Q: A phenylalanine sits in a loop of the target, beside a set of strands that the antibody also reaches. The target is a MoaD/ThiS family protein from Anaerolineaceae, and the binder is an antibody Fv.

The target sequence is: MNKKPVINVRFFSHLKDKAGVDAISMEIAPNSTIADLKQQIIAAYPALDTHLTNILILINSQIAIDEDVIPDDCTVSFMTPIGGG

The starting Fv is: VH: DVQLQESGPSLVKPSQTLSLTCSVTGDSLNLLLWSWIRKFPGNRLEYMGYVVAFDYTEYNPSLKSRISITRDTSKNQYYLDLNSVTTEDTATYYCANTAEGYWGQGTLVTVSA VL: DIVLTQSPATLSVTPGNSVSLSCRASQSVYRALHWYQQKSHESPRLLIKYASTLQSGIPSRFSGSGSGTDFTLSINSVETEDFGMYFCQQDFRWPDTFGGGTKLEIK

In silico complex, binder last:
């Protein structure tokens, strides 16, 4: 199959302001990881460069890390950094 | 499996604060987004808001500053406070994780003088 | 807010027949459209995620289709346990919203 996965990406907190949007639909390469997605997002939204490290990431409602492979038809959420009040 | 259970008063007077508790049991350790949703008489559903990653919340603009959602991690509970209620707030209230399809059984709250 | 319009409001059907329920969005939600069933005195039950992905434990007679603004839930050979309310929900853009529902009832 040549069909690329399509996912919903949501930005939370100050990341919405830096991206200028709160949600986008993105095609990604098959077997892309969260790390790969971050690169694709920064290419499209350069203001997010340096803001996607040390941050909570969810695939749907579950914790995700850079090495996780992203399934087709999901929501990846980029949230505020962990810590402090 | 994850189970959610709402608790709180079934009757609240106008102008008071409606306060509900959601107790979460089961294997929920990786689930970080928890929501309150209500169903009005006539079957209209409204997504009220959610809490994520301890500090971050998003609230439906229709509720403005009347809503607060918080969590007590030591009890694995999360809470809804809705201030200054009116009879228009009469509804069945659910706690939920909609991304994974987990819902409580719902609790009817009536706002009446 | 994105408005989801469900039609028909009520659908009467004899068990064994097939039905289709419609959900139309006021703007594109791409594939971020989900379907729920809710029976009396029960919590909503997630049937379909992302327009067409059947959830675990849901009978294969349920299916979903569509993208963008126009979505359909289909039930082949309706069974008596299928009667109840059906809601669509979008989570593409906050606030997440629900359709007004379709009541599926016995004819």
């Amino acid at each position: 199959m040549n069909k690329k996965p399509v996912i919903n990406v949501r930005f939370f907190s100050h990341l919405k302001d830096k991206a200028g949007v709160d949600a986008i639909s993105m095609e990604i390469a098959p077997n892309s990881t969260i790390a790969d997605l971050k690169q694709q997002i920064i290419a499209a939204y350069p203001a997010l460069d340096t803001h996607l490290t040390n941050i909570l990431i969810l695939i749907n409602s579950q914790i995700a890390i850079d090495e996780d492979v992203i399934p087709d038809d999901c929501t990846v959420s980029f949230m505020t950094p962990i810590g402090g009040g | 499996d994850v189970q959610l259970q709402e608790s709180g008063p079934s009757l609240v007077k106008p102008s008071q604060t409606l306060s509900l508790t959601c107790s979460v049991t089961g294997d929920s350790l990786n689930l970080l987004l928890w929501s309150w949703i209500r169903k009005f008489p006539g079957n209209r559903l409204e997504y009220m808001g959610y809490v994520v990653a301890f500090d971050y919340t998003e609230y439906n603009p229709s509720l403005k500053s009347r809503i607060s959602i918080t969590r007590d991690t030591s009890k694995n509970q999360y809470y809804l406070d809705l201030n200054s209620v009116t009879t228009e707030d009469t509804a069945t209230y659910y706690c939920a994780n909609t991304a994974e399809g987990y819902w409580g059984q719902g609790t009817l709250v009536t706002v009446s003088a | 807010d994105i408005v989801l319009t469900q039609s028909p409001a009520t659908l009467s059907v004899t068990p064994g027949n097939s039905v289709s329920l419609s959900c139309r969005a006021s703007q594109s939600v791409y594939r971020a459209l989900h379907w729920y069933q809710q029976k009396s005195h029960e919590s909503p039950r997630l049937l379909i995620k992302y327009a067409s992905t059947l959830q675990s434990g849901i009978p294969s007679r349920f299916s979903g289709s569509g993208s963008g603004t126009d979505f359909t839930l289909s039930i082949n050979s309706v069974e008596t346990e299928d009667f109840g309310m059906y809601f669509c929900q979008q989570d593409f853009r906050w606030p997440d919203t629900f359709g007004g529902g379709t009541k599926l009832e016995i004819k």

How should I read the results?

A: Every structure and ranking here is a computer model's prediction, not a measurement of binding. Each mutant is built on and compared with the baseline, the best design so far. H: and L: mark the antibody's heavy and light chains, numbered sequentially along each. Residues without a prefix, such as that phenylalanine, F12, are the target's.

Q: Take H:D55S, H:Y56F and H:E58Y together, in CDR-H2. H:D55 has no lasting contact, H:Y56 lies against F12 and S13 with hydrogen bonds to K16 and the S13 backbone, and H:E58 forms a salt bridge with K16. What happens?

A: The mutant ranks far lower. H:S55 stays unengaged, H:F56 moves to L56 and P81, and H:Y58 meets F12, M79 and G83. Losing both links to K16 may hurt, but no single mutation can be blamed.

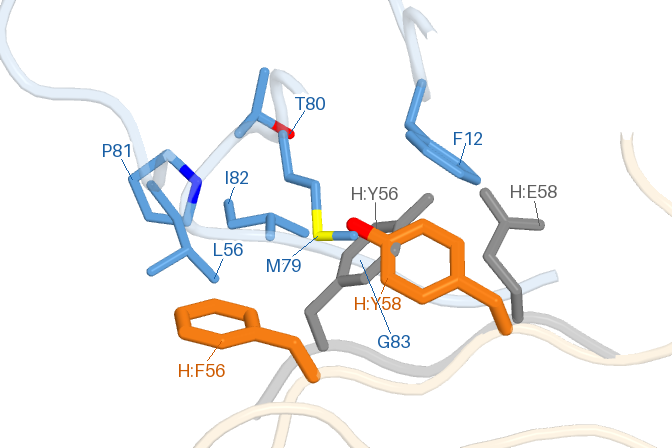
H:Y56F and H:E58Y near F12, L56 and M79, with the old binder laid onto the new pose, old side chains gray, new ones orange and target residues blue. Here and below, any dashes link polar atoms that lie close in one sampled model; the discussion ignores those that don't recur across predictions.

Q: What about H:Y56K alone, replacing that tyrosine by F12, S13 and K16?

A: It too ranks far lower, and the model cannot place the antibody reliably. Plausibly lysine is a poor substitute for a broad hydrophobic ring, especially with the positive K16 nearby.

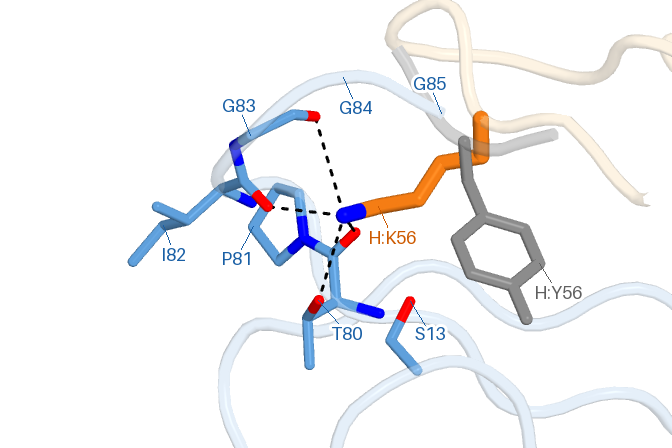
H:Y56K with S13 and the target stretch from T80 to G85.

Q: In CDR-L1, L:R31 rests against D73 and forms a salt bridge with it. How does L:R31Q fare?

A: Lower than the baseline. Glutamine leaves D73 and only grazes V6 and S25, so the lost charge pair is a likely cost in this design.

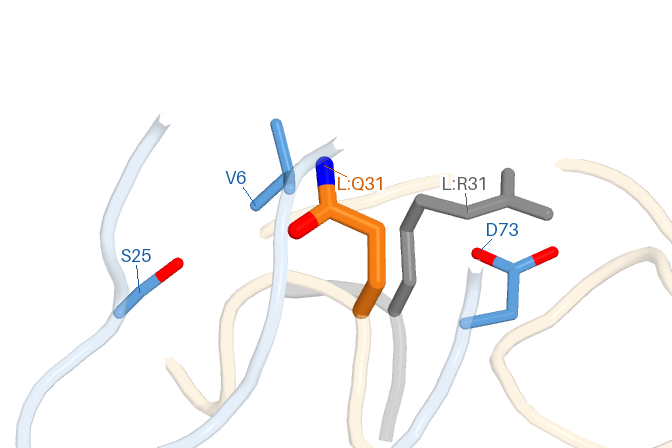
L:R31Q with V6, S25 and D73.

Q: L:F92, in CDR-L3, covers N8, A23 and I24 on the target's strands. And L:F92V?

A: The ranking falls sharply, and no dependable binding arrangement emerges. A short, branched valine probably cannot span the surface that the ring covers.

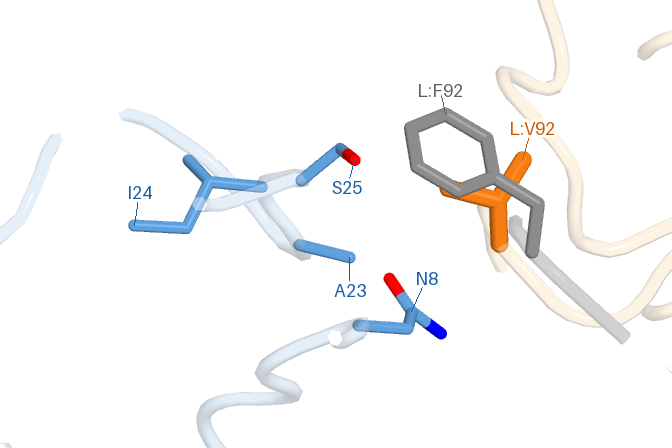
L:F92V with N8, A23, I24 and S25.

Q: H:Y50, in CDR-H2, leans on F12. What does H:Y50R do?

A: It ranks higher and becomes the baseline. Arginine keeps contact with F12, while H:E58 also reaches F12, H:Y56 reaches M79 and H:L33 reaches S61. Yet the new positive charge sits close to R10, and the salt bridge from L:D96 to R10 disappears. The gain may come from the neighbors settling in, since the charges do not explain it.

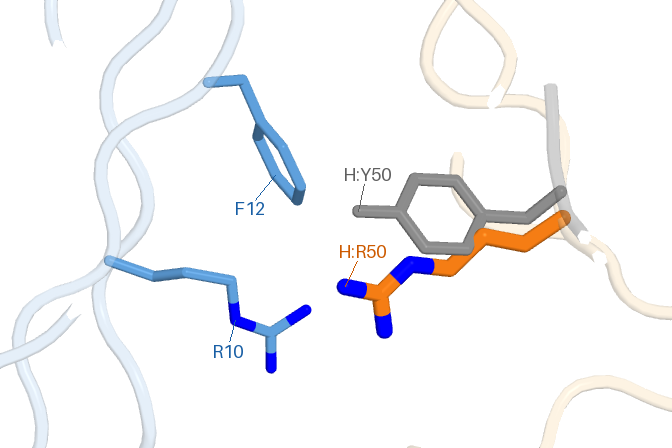
H:Y50R with R10 and F12.

Q: Suppose L:F92Y adds a hydroxyl to the ring over N8, A23 and I24?

A: That mutant ranks much lower. Tyrosine still covers A23 and I24 and makes a backbone hydrogen bond with R10, but loses N8. Given the valine result, this spot seems to need a large ring while accommodating a polar tip poorly.

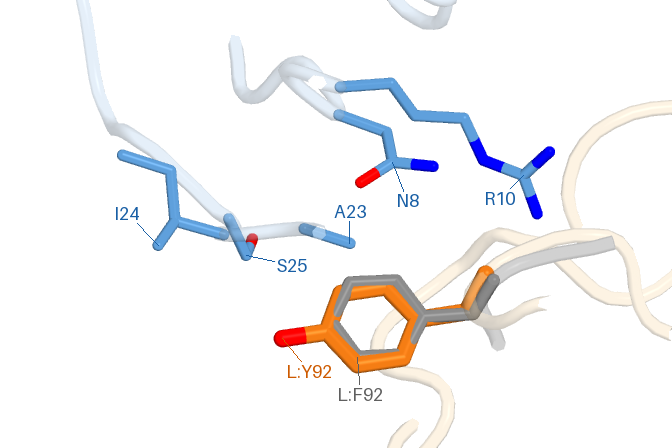
L:F92Y with N8, R10, A23, I24 and S25.

Q: L:Y30, in CDR-L1, sits against S25. Does L:Y30L matter?

A: The ranking hardly moves, so tyrosine stays. Leucine just brushes V6 and S25, and elsewhere some contacts form while others, including the H:E58 salt bridge to K16, break. The ring appears dispensable.

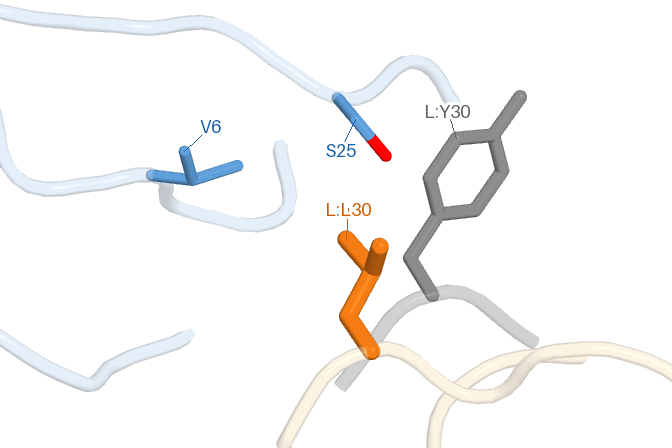
L:Y30L with V6 and S25.

Q: H:L33, in CDR-H1, touches S61. What comes of H:L33I?

A: A higher ranking, and the mutation joins H:Y50R in the baseline. Isoleucine reaches F12 and L58 as well as S61, with which it makes a backbone hydrogen bond. Branching closer to the backbone seems to fit this hydrophobic patch better in the current arrangement.

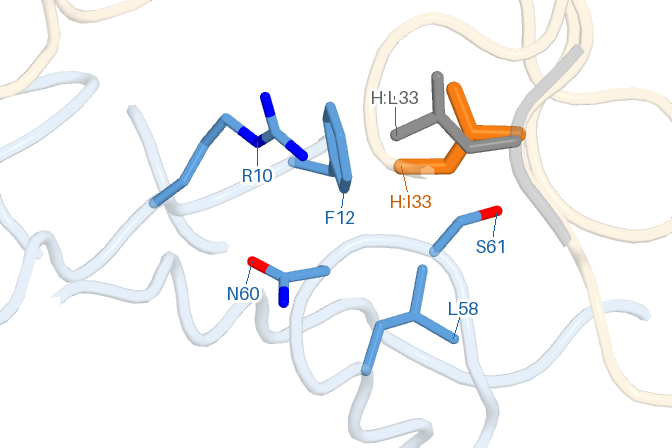
H:L33I with R10, F12, L58, N60 and S61.

Q: Consider H:N30S, L:R31F and L:A32T together. H:N30 touches I63 and pairs with it backbone to backbone, L:R31 has its salt bridge to D73, and L:A32 skims N8.

A: They rank about level with the baseline and are not kept. H:S30 retains the backbone bond and adds a hydrogen bond to Q62, L:F31 finds no stable partner, and L:T32 still skims N8. Either a gain offsets the lost salt bridge, or that bridge matters less here.

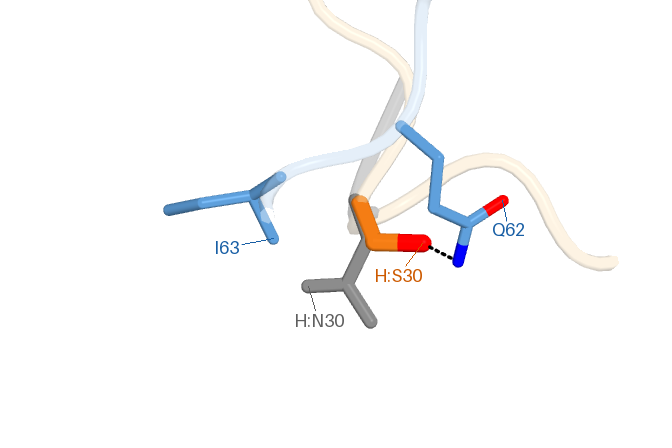
H:N30S with Q62 and I63.

Q: In CDR-H3, H:A99 lies against N60 and S61. How about H:A99S?

A: There is no real change, and alanine remains. Serine touches the same residues. H:E100 and L:Y50 gain hydrogen bonds to S61 and N60, while H:L32 and H:I33 lose backbone bonds to S61, perhaps an even trade.

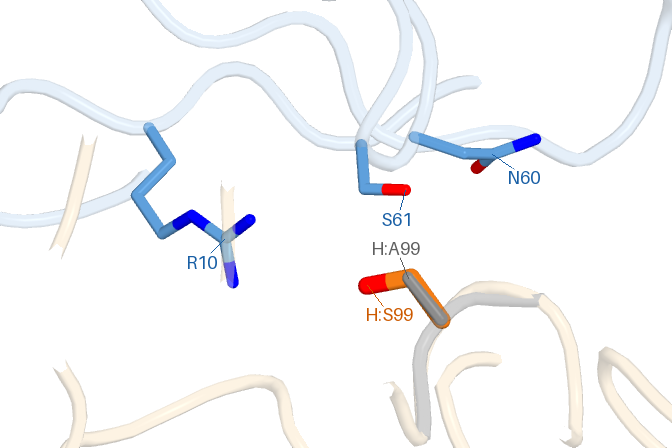
H:A99S with R10, N60 and S61.

Q: H:V52, in CDR-H2, nestles against F12 and M79. What if it grows, with H:V52F?

A: The mutant ranks far below the baseline. The ring meets the same residues, but CDR-H1 loses the backbone bonds from H:N30 to I63 and from H:L32 to S61. The extra bulk probably pries that loop away, and new H:F54 contacts with L56 and P81 do not compensate.

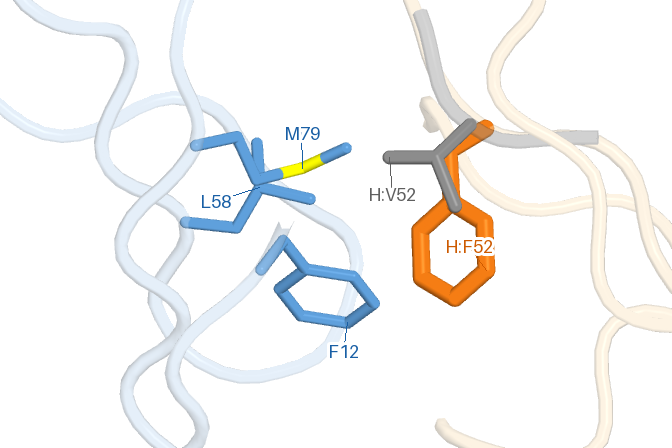
H:V52F with F12, L58 and M79.

Q: Now combine H:L29I, H:I33L and H:R50F. H:L29 has no regular target contact, H:I33 touches F12, L58 and S61, and H:R50 sits near the like-charged R10.

A: This ranks higher, and all three enter the baseline, returning H:33 to leucine. The antibody settles into a different position. H:F50 lies against F12 and M79, H:L33 touches L58 and pairs with the S61 backbone, and H:I29 remains out of contact. H:L31 takes over the I63 backbone bond from H:N30. Trading charge repulsion for hydrophobic contact is a plausible benefit, though the credit cannot be divided among the mutations.

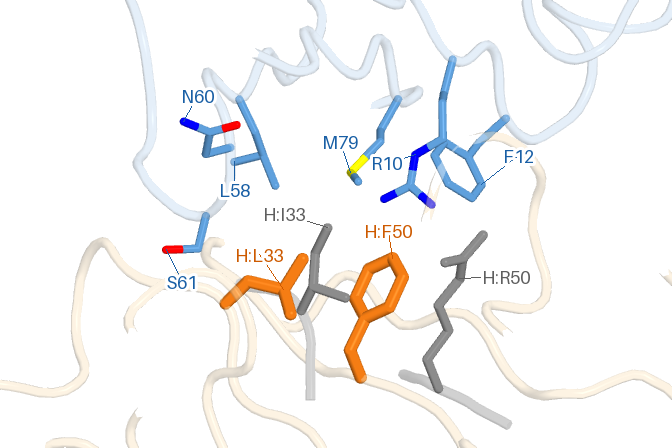
H:I33L and H:R50F with R10, F12, L58, S61 and M79.

Q: With H:F50 against F12 and M79, what does H:F50H give?

A: A lower ranking. Histidine loses F12 and makes only glancing contact with M79. Its smaller, more polar ring likely covers this patch less well.

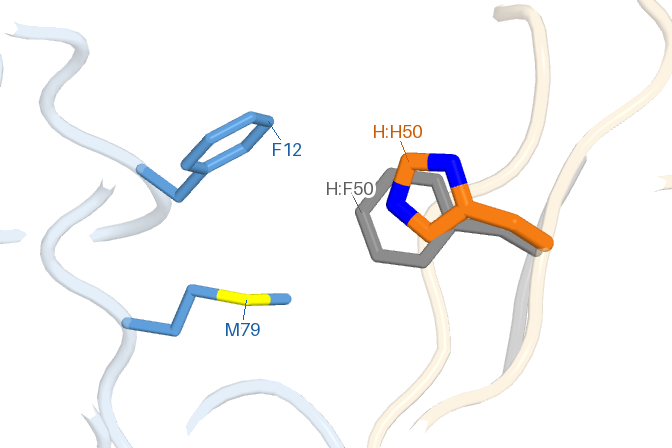
H:F50H with F12 and M79.

Q: What of H:L31V, H:E58I and L:R31K? H:L31 touches I63 and bonds to its backbone, H:E58 rests on F12, and L:R31 leans on D73 through its salt bridge.

A: Together they rank far lower. H:V31 and H:I58 keep their predecessors' contacts, and L:K31 keeps the salt bridge, though it lies less closely against D73. These small differences do not account for so large a drop, and the responsible mutation is unknown.

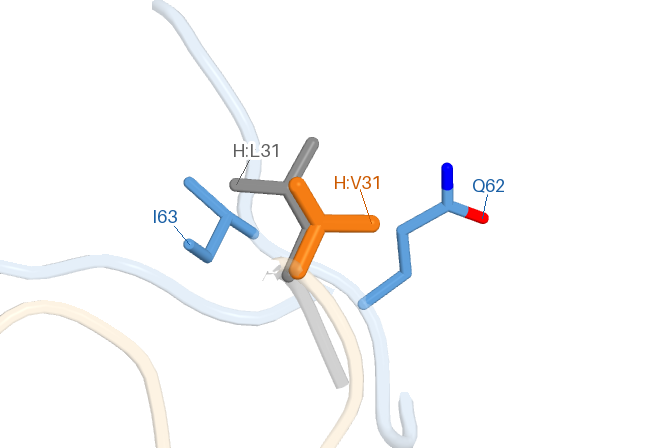
H:L31V with Q62 and I63.

Q: H:E100, in CDR-H3, now only grazes S61. Does H:E100Q change things?

A: It ranks much the same and is set aside. Glutamine grazes S61 too, suggesting that the charge contributes little.

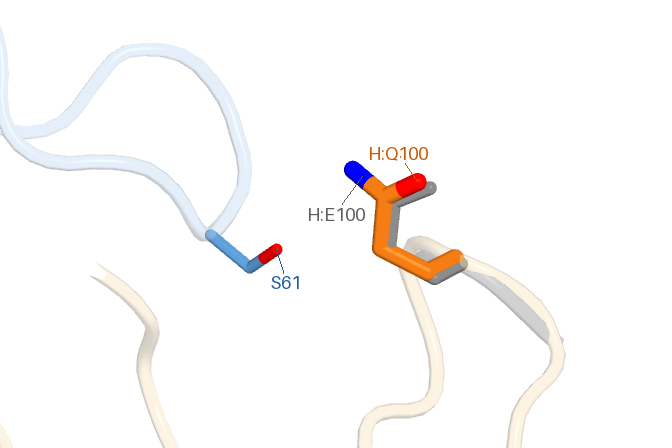
H:E100Q with S61.

Q: In this baseline H:Y56 lies along L56, M79 and T80. How does H:Y56I compare?

A: The two rank about equally, so tyrosine is retained. Isoleucine meets L56, M79 and P81. In this arrangement a hydrophobic side chain seems sufficient, with no need for the ring or hydroxyl.

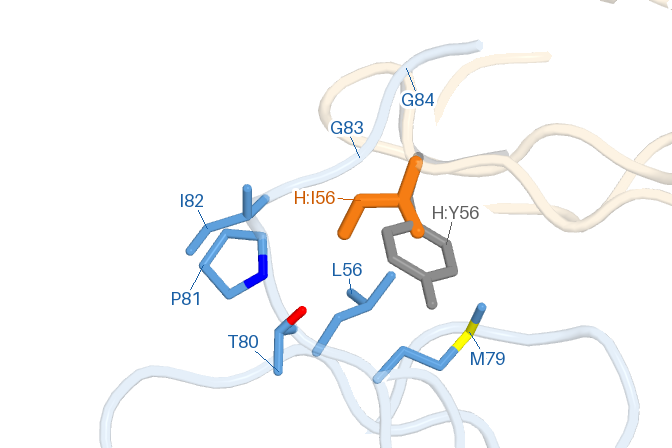
H:Y56I with L56, M79, T80 and P81.

Q: L:D91, in CDR-L3, makes a backbone hydrogen bond with R10. And L:D91N?

A: It ranks neither higher nor lower, leaving the baseline as it is. Asparagine keeps that bond and adds a backbone bond with N8 and a hydrogen bond to T75. Extra hydrogen bonds can yield little, possibly because they merely replace bonds to water.

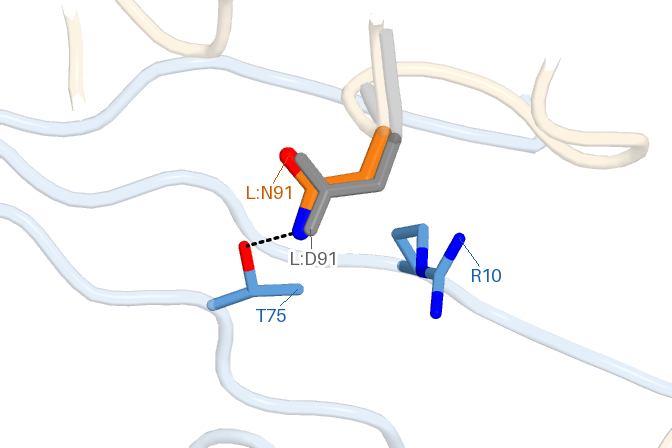
L:D91N with R10 and T75.

Q: H:A99 now sits lightly by N60 and S61. What happens with H:A99P?

A: The ranking holds steady, and proline is not adopted. It fits more closely against both residues, but, as with serine, the position appears tolerant of a small replacement.

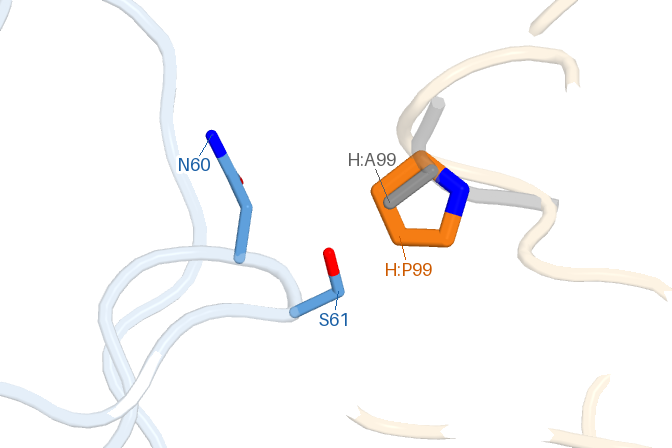
H:A99P with N60 and S61.

Q: Which design is best overall?

A: The one produced by H:L29I, H:I33L and H:R50F. It ranks far higher than the start, with a confidently predicted interface, although its net mutations are just H:L29I and H:Y50F.

Its sequence is: VH: DVQLQESGPSLVKPSQTLSLTCSVTGDSINLLLWSWIRKFPGNRLEYMGFVVAFDYTEYNPSLKSRISITRDTSKNQYYLDLNSVTTEDTATYYCANTAEGYWGQGTLVTVSA VL: DIVLTQSPATLSVTPGNSVSLSCRASQSVYRALHWYQQKSHESPRLLIKYASTLQSGIPSRFSGSGSGTDFTLSINSVETEDFGMYFCQQDFRWPDTFGGGTKLEIK

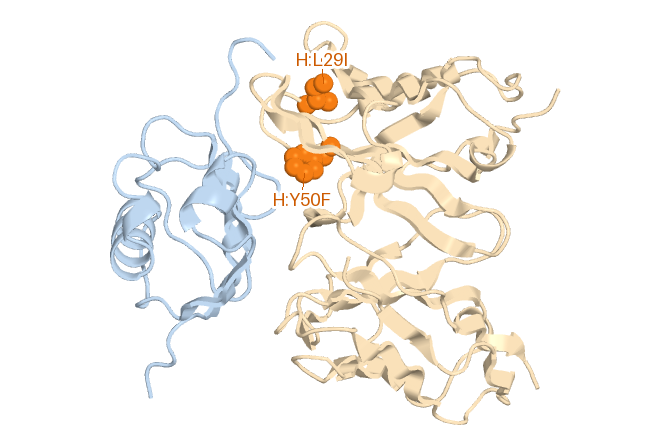
The whole final complex, with the target pale blue, the binder pale orange and side chains that differ from the start as orange spheres.

Q: So what does this target want from a binder?

A: The predictions favor hydrophobic cover for F12, M79, L56 and L58. That means phenylalanine at H:50, a compact residue such as valine at H:52, leucine or isoleucine at H:33, and tyrosine or isoleucine at H:56. They also favor keeping CDR-H1 close enough for backbone bonds with S61 and I63.

On the light chain, they favor phenylalanine at L:92, over N8, A23 and I24. Arginine at L:31 opposite D73 is the safer choice, though the evidence is mixed. The best design also pairs L:R93 with D22 and L:D96 with R10, and hydrogen bonds L:Y50 to N60 and T75, but no mutant changes those antibody residues.

The modelled results argue against valine or tyrosine at L:92, a bulky ring at H:52, histidine at H:50 and, at least in the starting arrangement, lysine at H:56. L:30, L:91, H:99 and H:100 accept the replacements tried without a predicted gain.